Interviewer: A tyrosine sits beside two phenylalanines on a helix of our target, an ArsR/SmtB family metalloregulator from Bacillales. How does the 83-residue minibinder meet it?

The target: MSDIEQLSEVCKLLGDKMRLTILSLLKERELCVYELVELLQTSQPNVSQHMRKLKAGGLVKETKKSQWVFYSLNMEDKPFLNEFFQYLPSQKEKVDAISCKDLNCCD

The starting binder: SIEMLALLVEMMAQYLLDKLSKGRVVENDAEADVDNDEYDSEDSNRNVAEALSALVNAAASRMKPETVRELRRRISEIQRRAQ

This is the structural model for those sequences.
Amino acid sequence: MSDIEQLSEVCKLLGDKMRLTILSLLKERELCVYELVELLQTSQPNVSQHMRKLKAGGLVKETKKSQWVFYSLNMEDKPFLNEFFQYLPSQKEKVDAISCKDLNCCD
Amino acid sequence: SIEMLALLVEMMAQYLLDKLSKGRVVENDAEADVDNDEYDSEDSNRNVAEALSALVNAAASRMKPETVRELRRRISEIQRRAQ
Repeated sequence: MSDIEQLSEVCKLLGDKMRLTILSLLKERELCVYELVELLQTSQPNVSQHMRKLKAGGLVKETKKSQWVFYSLNMEDKPFLNEFFQYLPSQKEKVDAISCKDLNCCD
Repeated sequence: SIEMLALLVEMMAQYLLDKLSKGRVVENDAEADVDNDEYDSEDSNRNVAEALSALVNAAASRMKPETVRELRRRISEIQRRAQ
């Protein structure tokens, strides 16, 4: 019933290269939109569009920290995704490198 | 569970096959991206199939051999049709 509908929606969300890449990055830590833009080497409107889809599908959540919005994985209502994310490629080196950038997403 | 992972991969593979059969990249509505991303969607399908193949290979020892064979068959079909 709802499990099949949830799986179908999730499959559509996961069936996109950009969204899979976003999820693999968020697996490492929460990120703001500017960090995602830098890591994905794409436009902010494009990132925002994908984030809206992922949020609407319940795969990511937003948290406001000061004047910035951060995104993180939302696995609370979809625990079956834990194993899927476990097999996504690690992005730790890329994510760690960005902490040395000019981006100012932290106070 | 590994069974749910296999089901998810199978459903993702079927979703991609359905997209390739229908040519749904061109069917995007008036809300379509300004950049007209049909090429990115086709490359996206190929790249997603590659990611699924890598996932299946990494998890293969945890799956029944028949399941691995079926998933690989579906993923290979996506790769052939996305060429």

Designer: All the structures and binding outcomes here are computed predictions, not measurements. The binder's first helix lies against target C11, L14, F80 and F84 and reaches that tyrosine, Y87. Its second helix runs from the target's G15–K17 turn across to Y87. Each variant is compared with the working design, the best so far.

Interviewer: In the second helix, L55 rests on target F84 and Y87, while R62 salt-bridges E83 and hydrogen-bonds to Y87. Tighter or looser binding after L55E/R62L?

Designer: Far looser, by prediction, with no reliable placement on the target. Burying a charge and removing a salt bridge could each hurt, but their effects can't be separated.

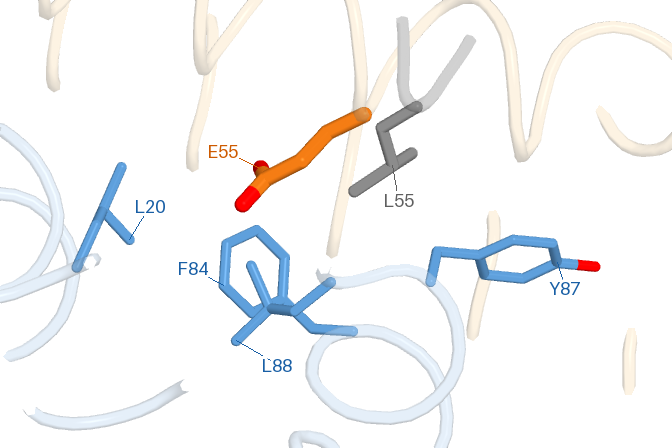
L55E overlaid on the earlier pose near target L20, F84, Y87 and L88, with the old side chain gray, the new orange and target residues blue. Dashes in these pictures mark polar contacts in a single prediction; the text goes by what most predictions agree on, which may be fewer bonds.

Interviewer: Binder V48 sits against target G15, D16 and L20. What would you expect from V48I?

Designer: Probably much weaker binding. The binder finds no convincing position, perhaps because the turn leaves little room for an extra carbon.

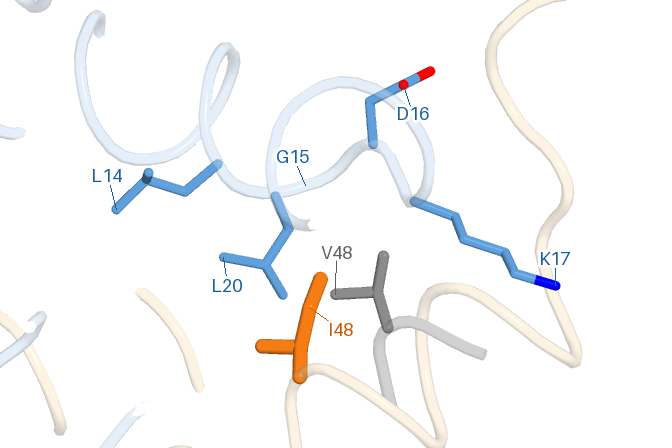
V48I beside target L14, G15, D16, K17 and L20.

Interviewer: S1, at the binder's tip, grazes target E83. True or false: S1R would favor binding.

Designer: False; it is predicted to disfavor binding strongly, leaving the docking uncertain. So faint a contact doesn't explain that.

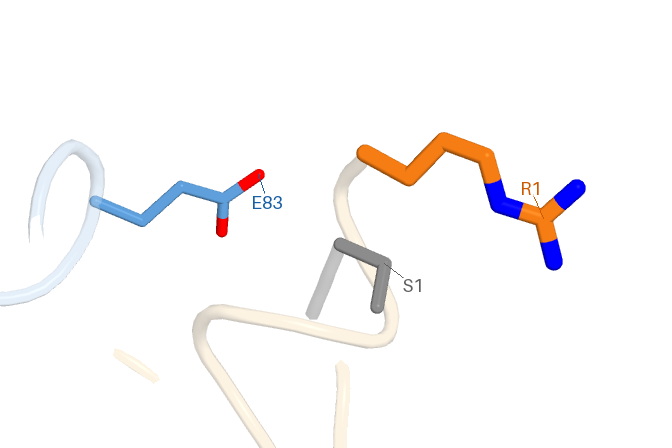
S1R overlaid on the earlier pose near target E83.

Interviewer: M4, in the first helix, leans on target F80. Tighter or looser after S1R/M4I?

Designer: Far looser in the prediction, again without a dependable pose. S1R does that alone, so this says little about M4I.

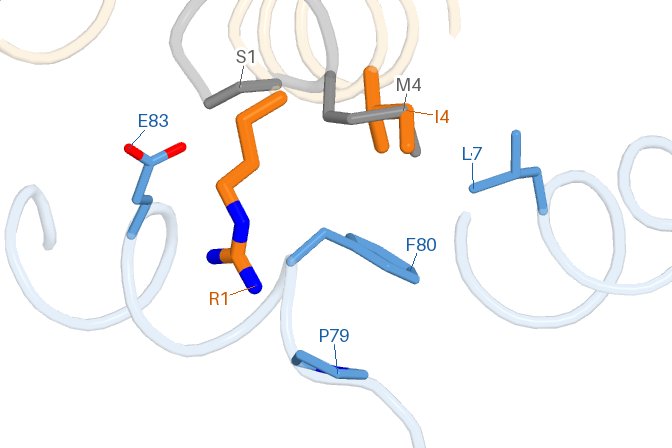
S1R/M4I with target L7, P79, F80 and E83.

Interviewer: Further along that helix, L16 touches target G15. What should L16P do?

Designer: Probably weaken binding greatly. No clear arrangement emerges. Proline lacks the backbone hydrogen that helices use, so it may distort this one.

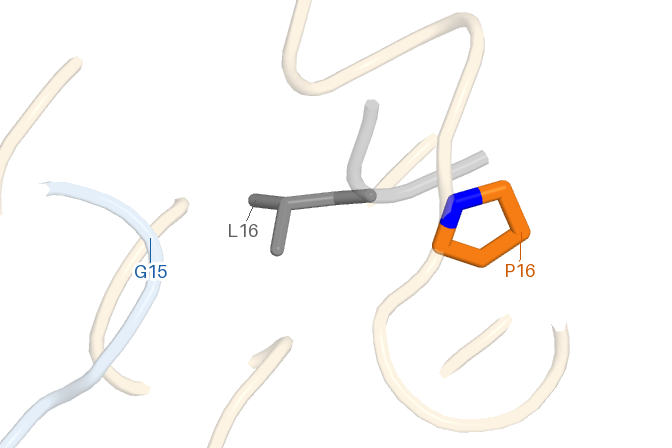
L16P overlaid on the earlier pose near target G15.

Interviewer: N47, in the second helix, contacts target K17. True or false: N47F would favor binding.

Designer: True, as modelled, and N47F enters the working design. The ring keeps K17 and adds target L20, plausibly covering the leucine and the lysine's hydrocarbon stem better than a polar amide can.

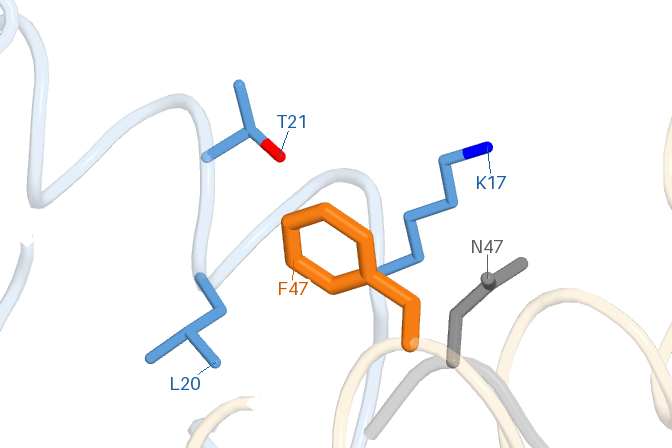
N47F with target K17, L20 and T21.

Interviewer: Binder S1 still brushes target E83, and L16 meets target G15. Tighter or looser after S1Q/L16D?

Designer: Predicted binding is far looser. The binder shifts, with Q1 just reaching target F80 and its new aspartate skimming G15, D16 and K17. Despite some new contacts, target K17 loses its salt bridge to D43, its hydrogen bond to S44 and its packing with F47. Repulsion from target D16 may contribute, though neither swap is isolated.

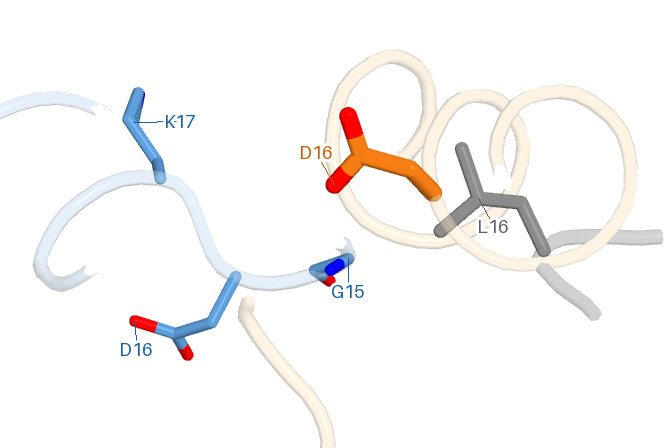
L16D near target G15, D16 and K17.

Interviewer: With F47 present, binder V48 lies on target G15 and D16. What do you expect of V48I now?

Designer: Probably much weaker binding again. Isoleucine touches the same residues, so the contacts offer no explanation, although both results fit a tight space.

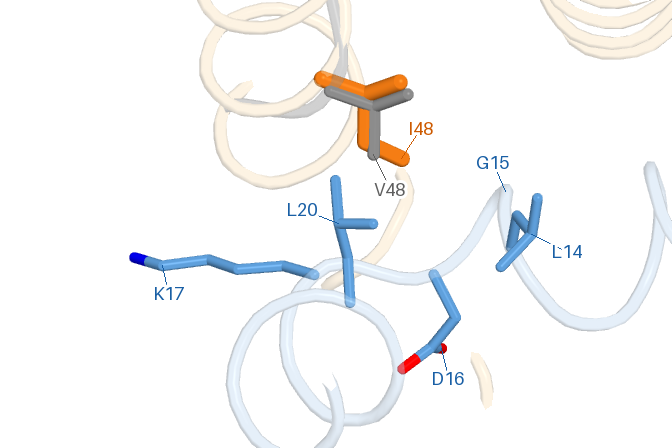
V48I with target L14, G15, D16, K17 and L20.

Interviewer: Binder S44 hydrogen-bonds to target K17's backbone, and S1 grazes target E83. True or false: S1G/S44D would favor binding.

Designer: False; computed binding weakens. G1 has no lasting contact, and D44 touches K17 without the hydrogen bond. The pose moves, pairing binder K19 with target D16 but parting binder D43 from K17. Losing the hydroxyl at 44 may matter, but so may the glycine.

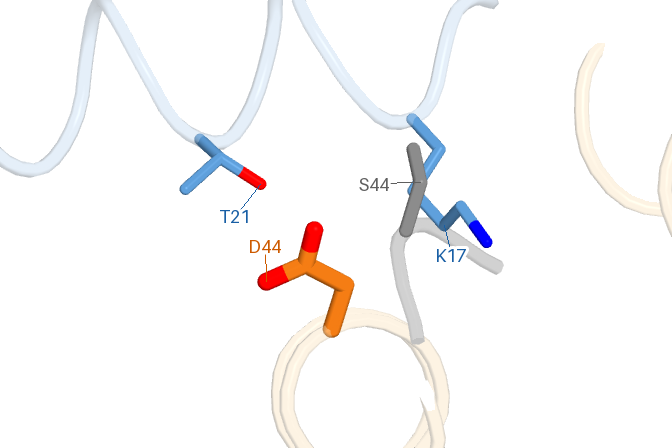
S44D near target K17 and T21, with the old binder overlaid on the new pose.

Interviewer: Take that lightly touching S1 alone. Tighter or looser after S1K?

Designer: Looser, the prediction says. Lysine finds no stable partner, and binder D43, S44 and F47 lose interactions with target K17, while M12 and L16 gain packing. How the tip causes these distant changes is unclear.

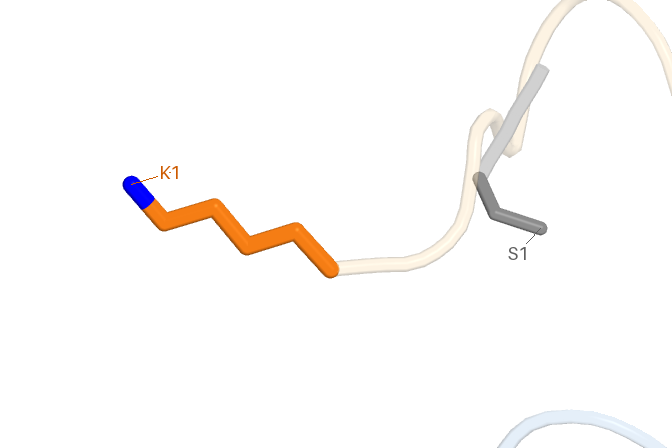
S1K, with the old binder overlaid on the new pose and no target residue near enough to draw.

Interviewer: Binder L55 lies against target F84 and Y87. What would L55V do?

Designer: Probably strengthen binding, so it joins N47F in the working design. Valine keeps both rings and adds target L88. Binder V9 and L52 now reach target F84, and L8 reaches target L81, suggesting that a shorter nonpolar side chain lets both helices settle closer.

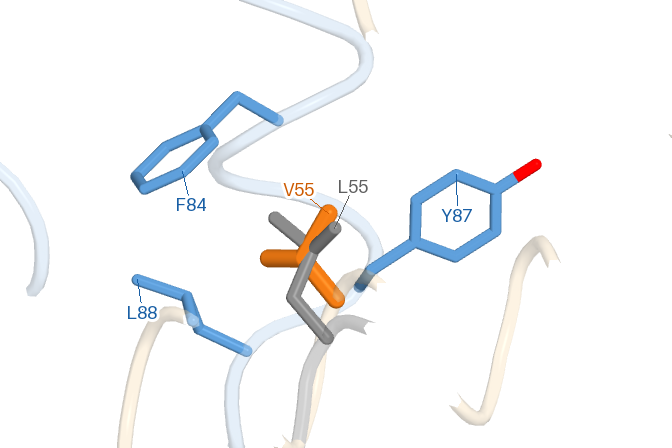
L55V with target F84, Y87 and L88.

Interviewer: Neither D40 in the binder's loop nor N45 in its second helix consistently touches the target. True or false: D40I/N45I would favor binding.

Designer: True, by prediction, and both are carried forward. I40 only brushes target G15 and I45 stays clear, but binder E31 gains target N46, while V34 gains target H50 and a backbone hydrogen bond to K53. The pair may reshape the loop; neither earns the credit alone.

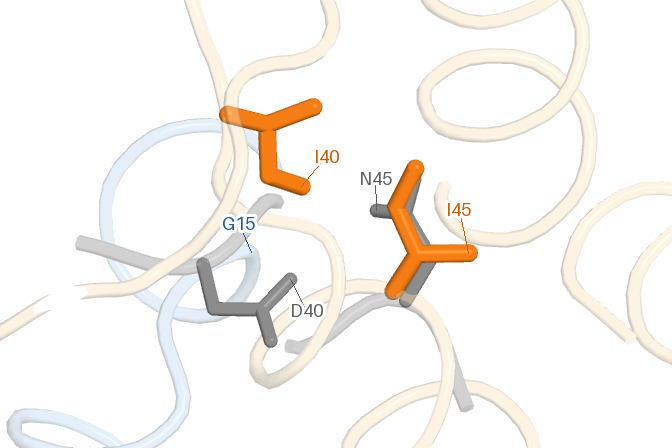
D40I/N45I with target G15, the old binder overlaid on the new pose.

Interviewer: That V34 nestles against target Q49, H50 and K53, while A54 in the second helix skims target Y87 and L88. Tighter or looser after V34A/A54I?

Designer: Neither, really, as modelled, so the working design stands. A34 keeps Q49 and the backbone bond but sheds other packing, and binder E31 leaves N46. I54 settles on target L88 and P89, so gains may offset losses.

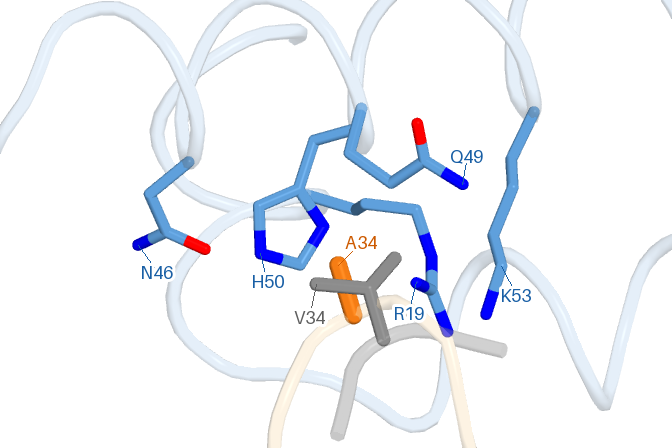
V34A with target R19, N46, Q49, H50 and K53.

Interviewer: Binder A59, late in the second helix, touches target Y87. What would you expect A59L to do to binding?

Designer: Probably nothing, and it isn't kept. Leucine still meets Y87, but binder L5, V9 and V55 each lose some packing. The bulk seems tolerated without improving the fit.

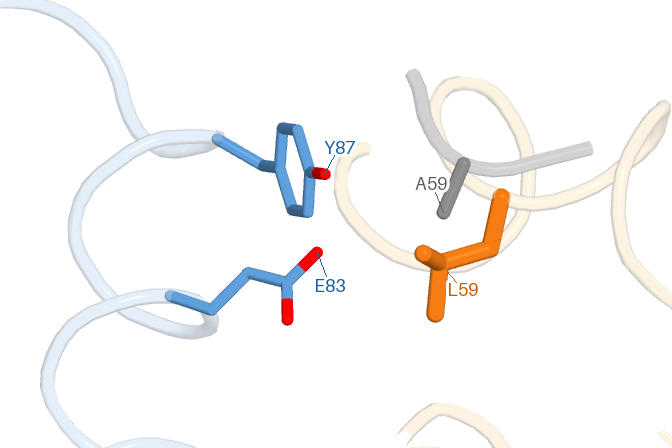
A59L with target E83 and Y87.

Interviewer: In the first helix, M4 now touches target L7 and F80, and Y15 covers target K12 and G15. True or false: M4I/Y15R would favor binding.

Designer: False; predicted binding is about the same, and neither is adopted. I4 retains F80, and R15 lies along target C11 and K12. Arginine's long stem may stand in for the ring.

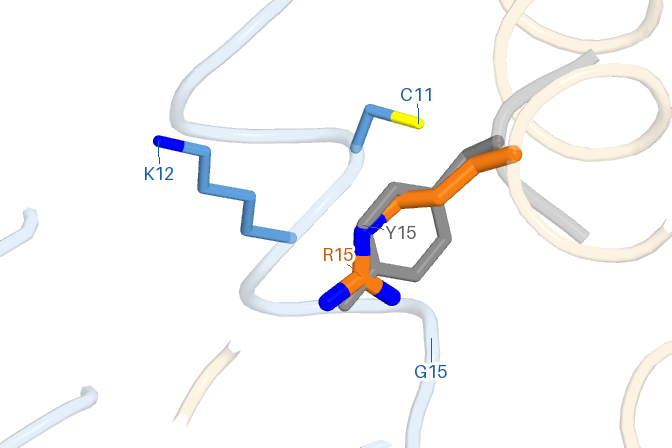
Y15R with target C11, K12 and G15.

Interviewer: Binder A58 also rests on target Y87. Tighter or looser after A58L?

Designer: Neither, by prediction, so alanine stays. Leucine keeps Y87 while binder V55 loses target L88, so the extra size apparently buys nothing.

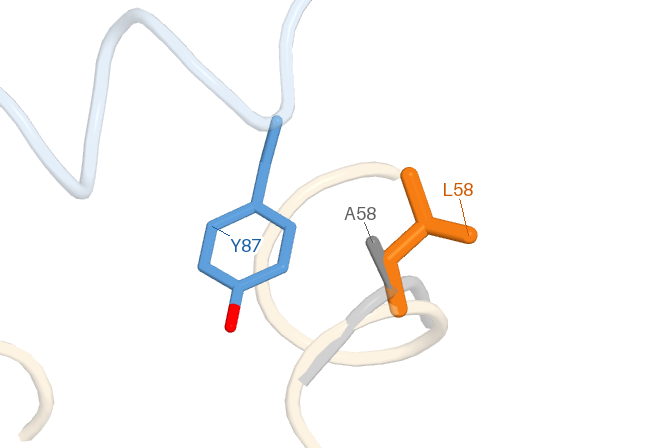
A58L beside target Y87.

Interviewer: Which design comes out best overall?

Designer: The one carrying D40I/N45I/N47F/L55V, predicted to bind far better than the start, with a confidently modelled interface.

Its sequence: SIEMLALLVEMMAQYLLDKLSKGRVVENDAEADVDNDEYISEDSIRFVAEALSAVVNAAASRMKPETVRELRRRISEIQRRAQ

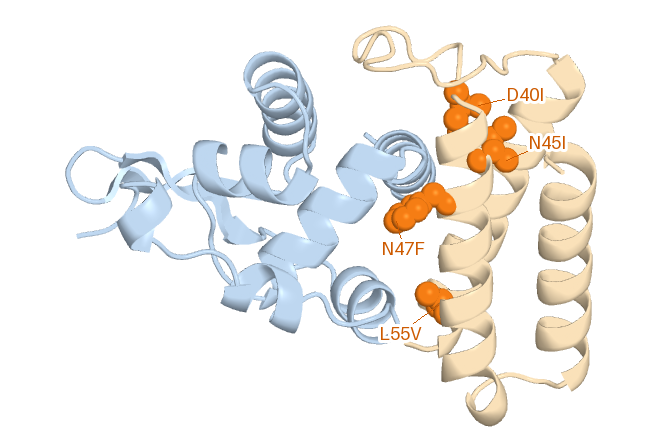
The final complex, with the target pale blue, the binder pale orange and side chains that differ from the start as orange spheres.

Interviewer: So what does this target want from a binder?

Designer: The predictions favor closely fitted nonpolar side chains over target F80, F84, Y87 and L88, supplied by binder M4, L5, L8, V9, M12, L52 and V55. Valine suits 55 better than leucine, alanine suffices at 58 and 59, and R62 bonds to target E83 and Y87 at the edge.

Around target G15 to L20, they favor phenylalanine at binder position 47, valine at 48 and a serine at 44 that hydrogen-bonds to the backbone. With isoleucines at 40 and 45, the binder's loop also engages: E31 hydrogen-bonds to target T42 and S43, V34 covers target H50, and acidic D35 and D37 pair with target R52 and K53.

They disfavor isoleucine at 48, proline at 16 and a positive side chain at 1. Acids at 16, 44 and 55 are also suspect, though each appears only alongside another swap.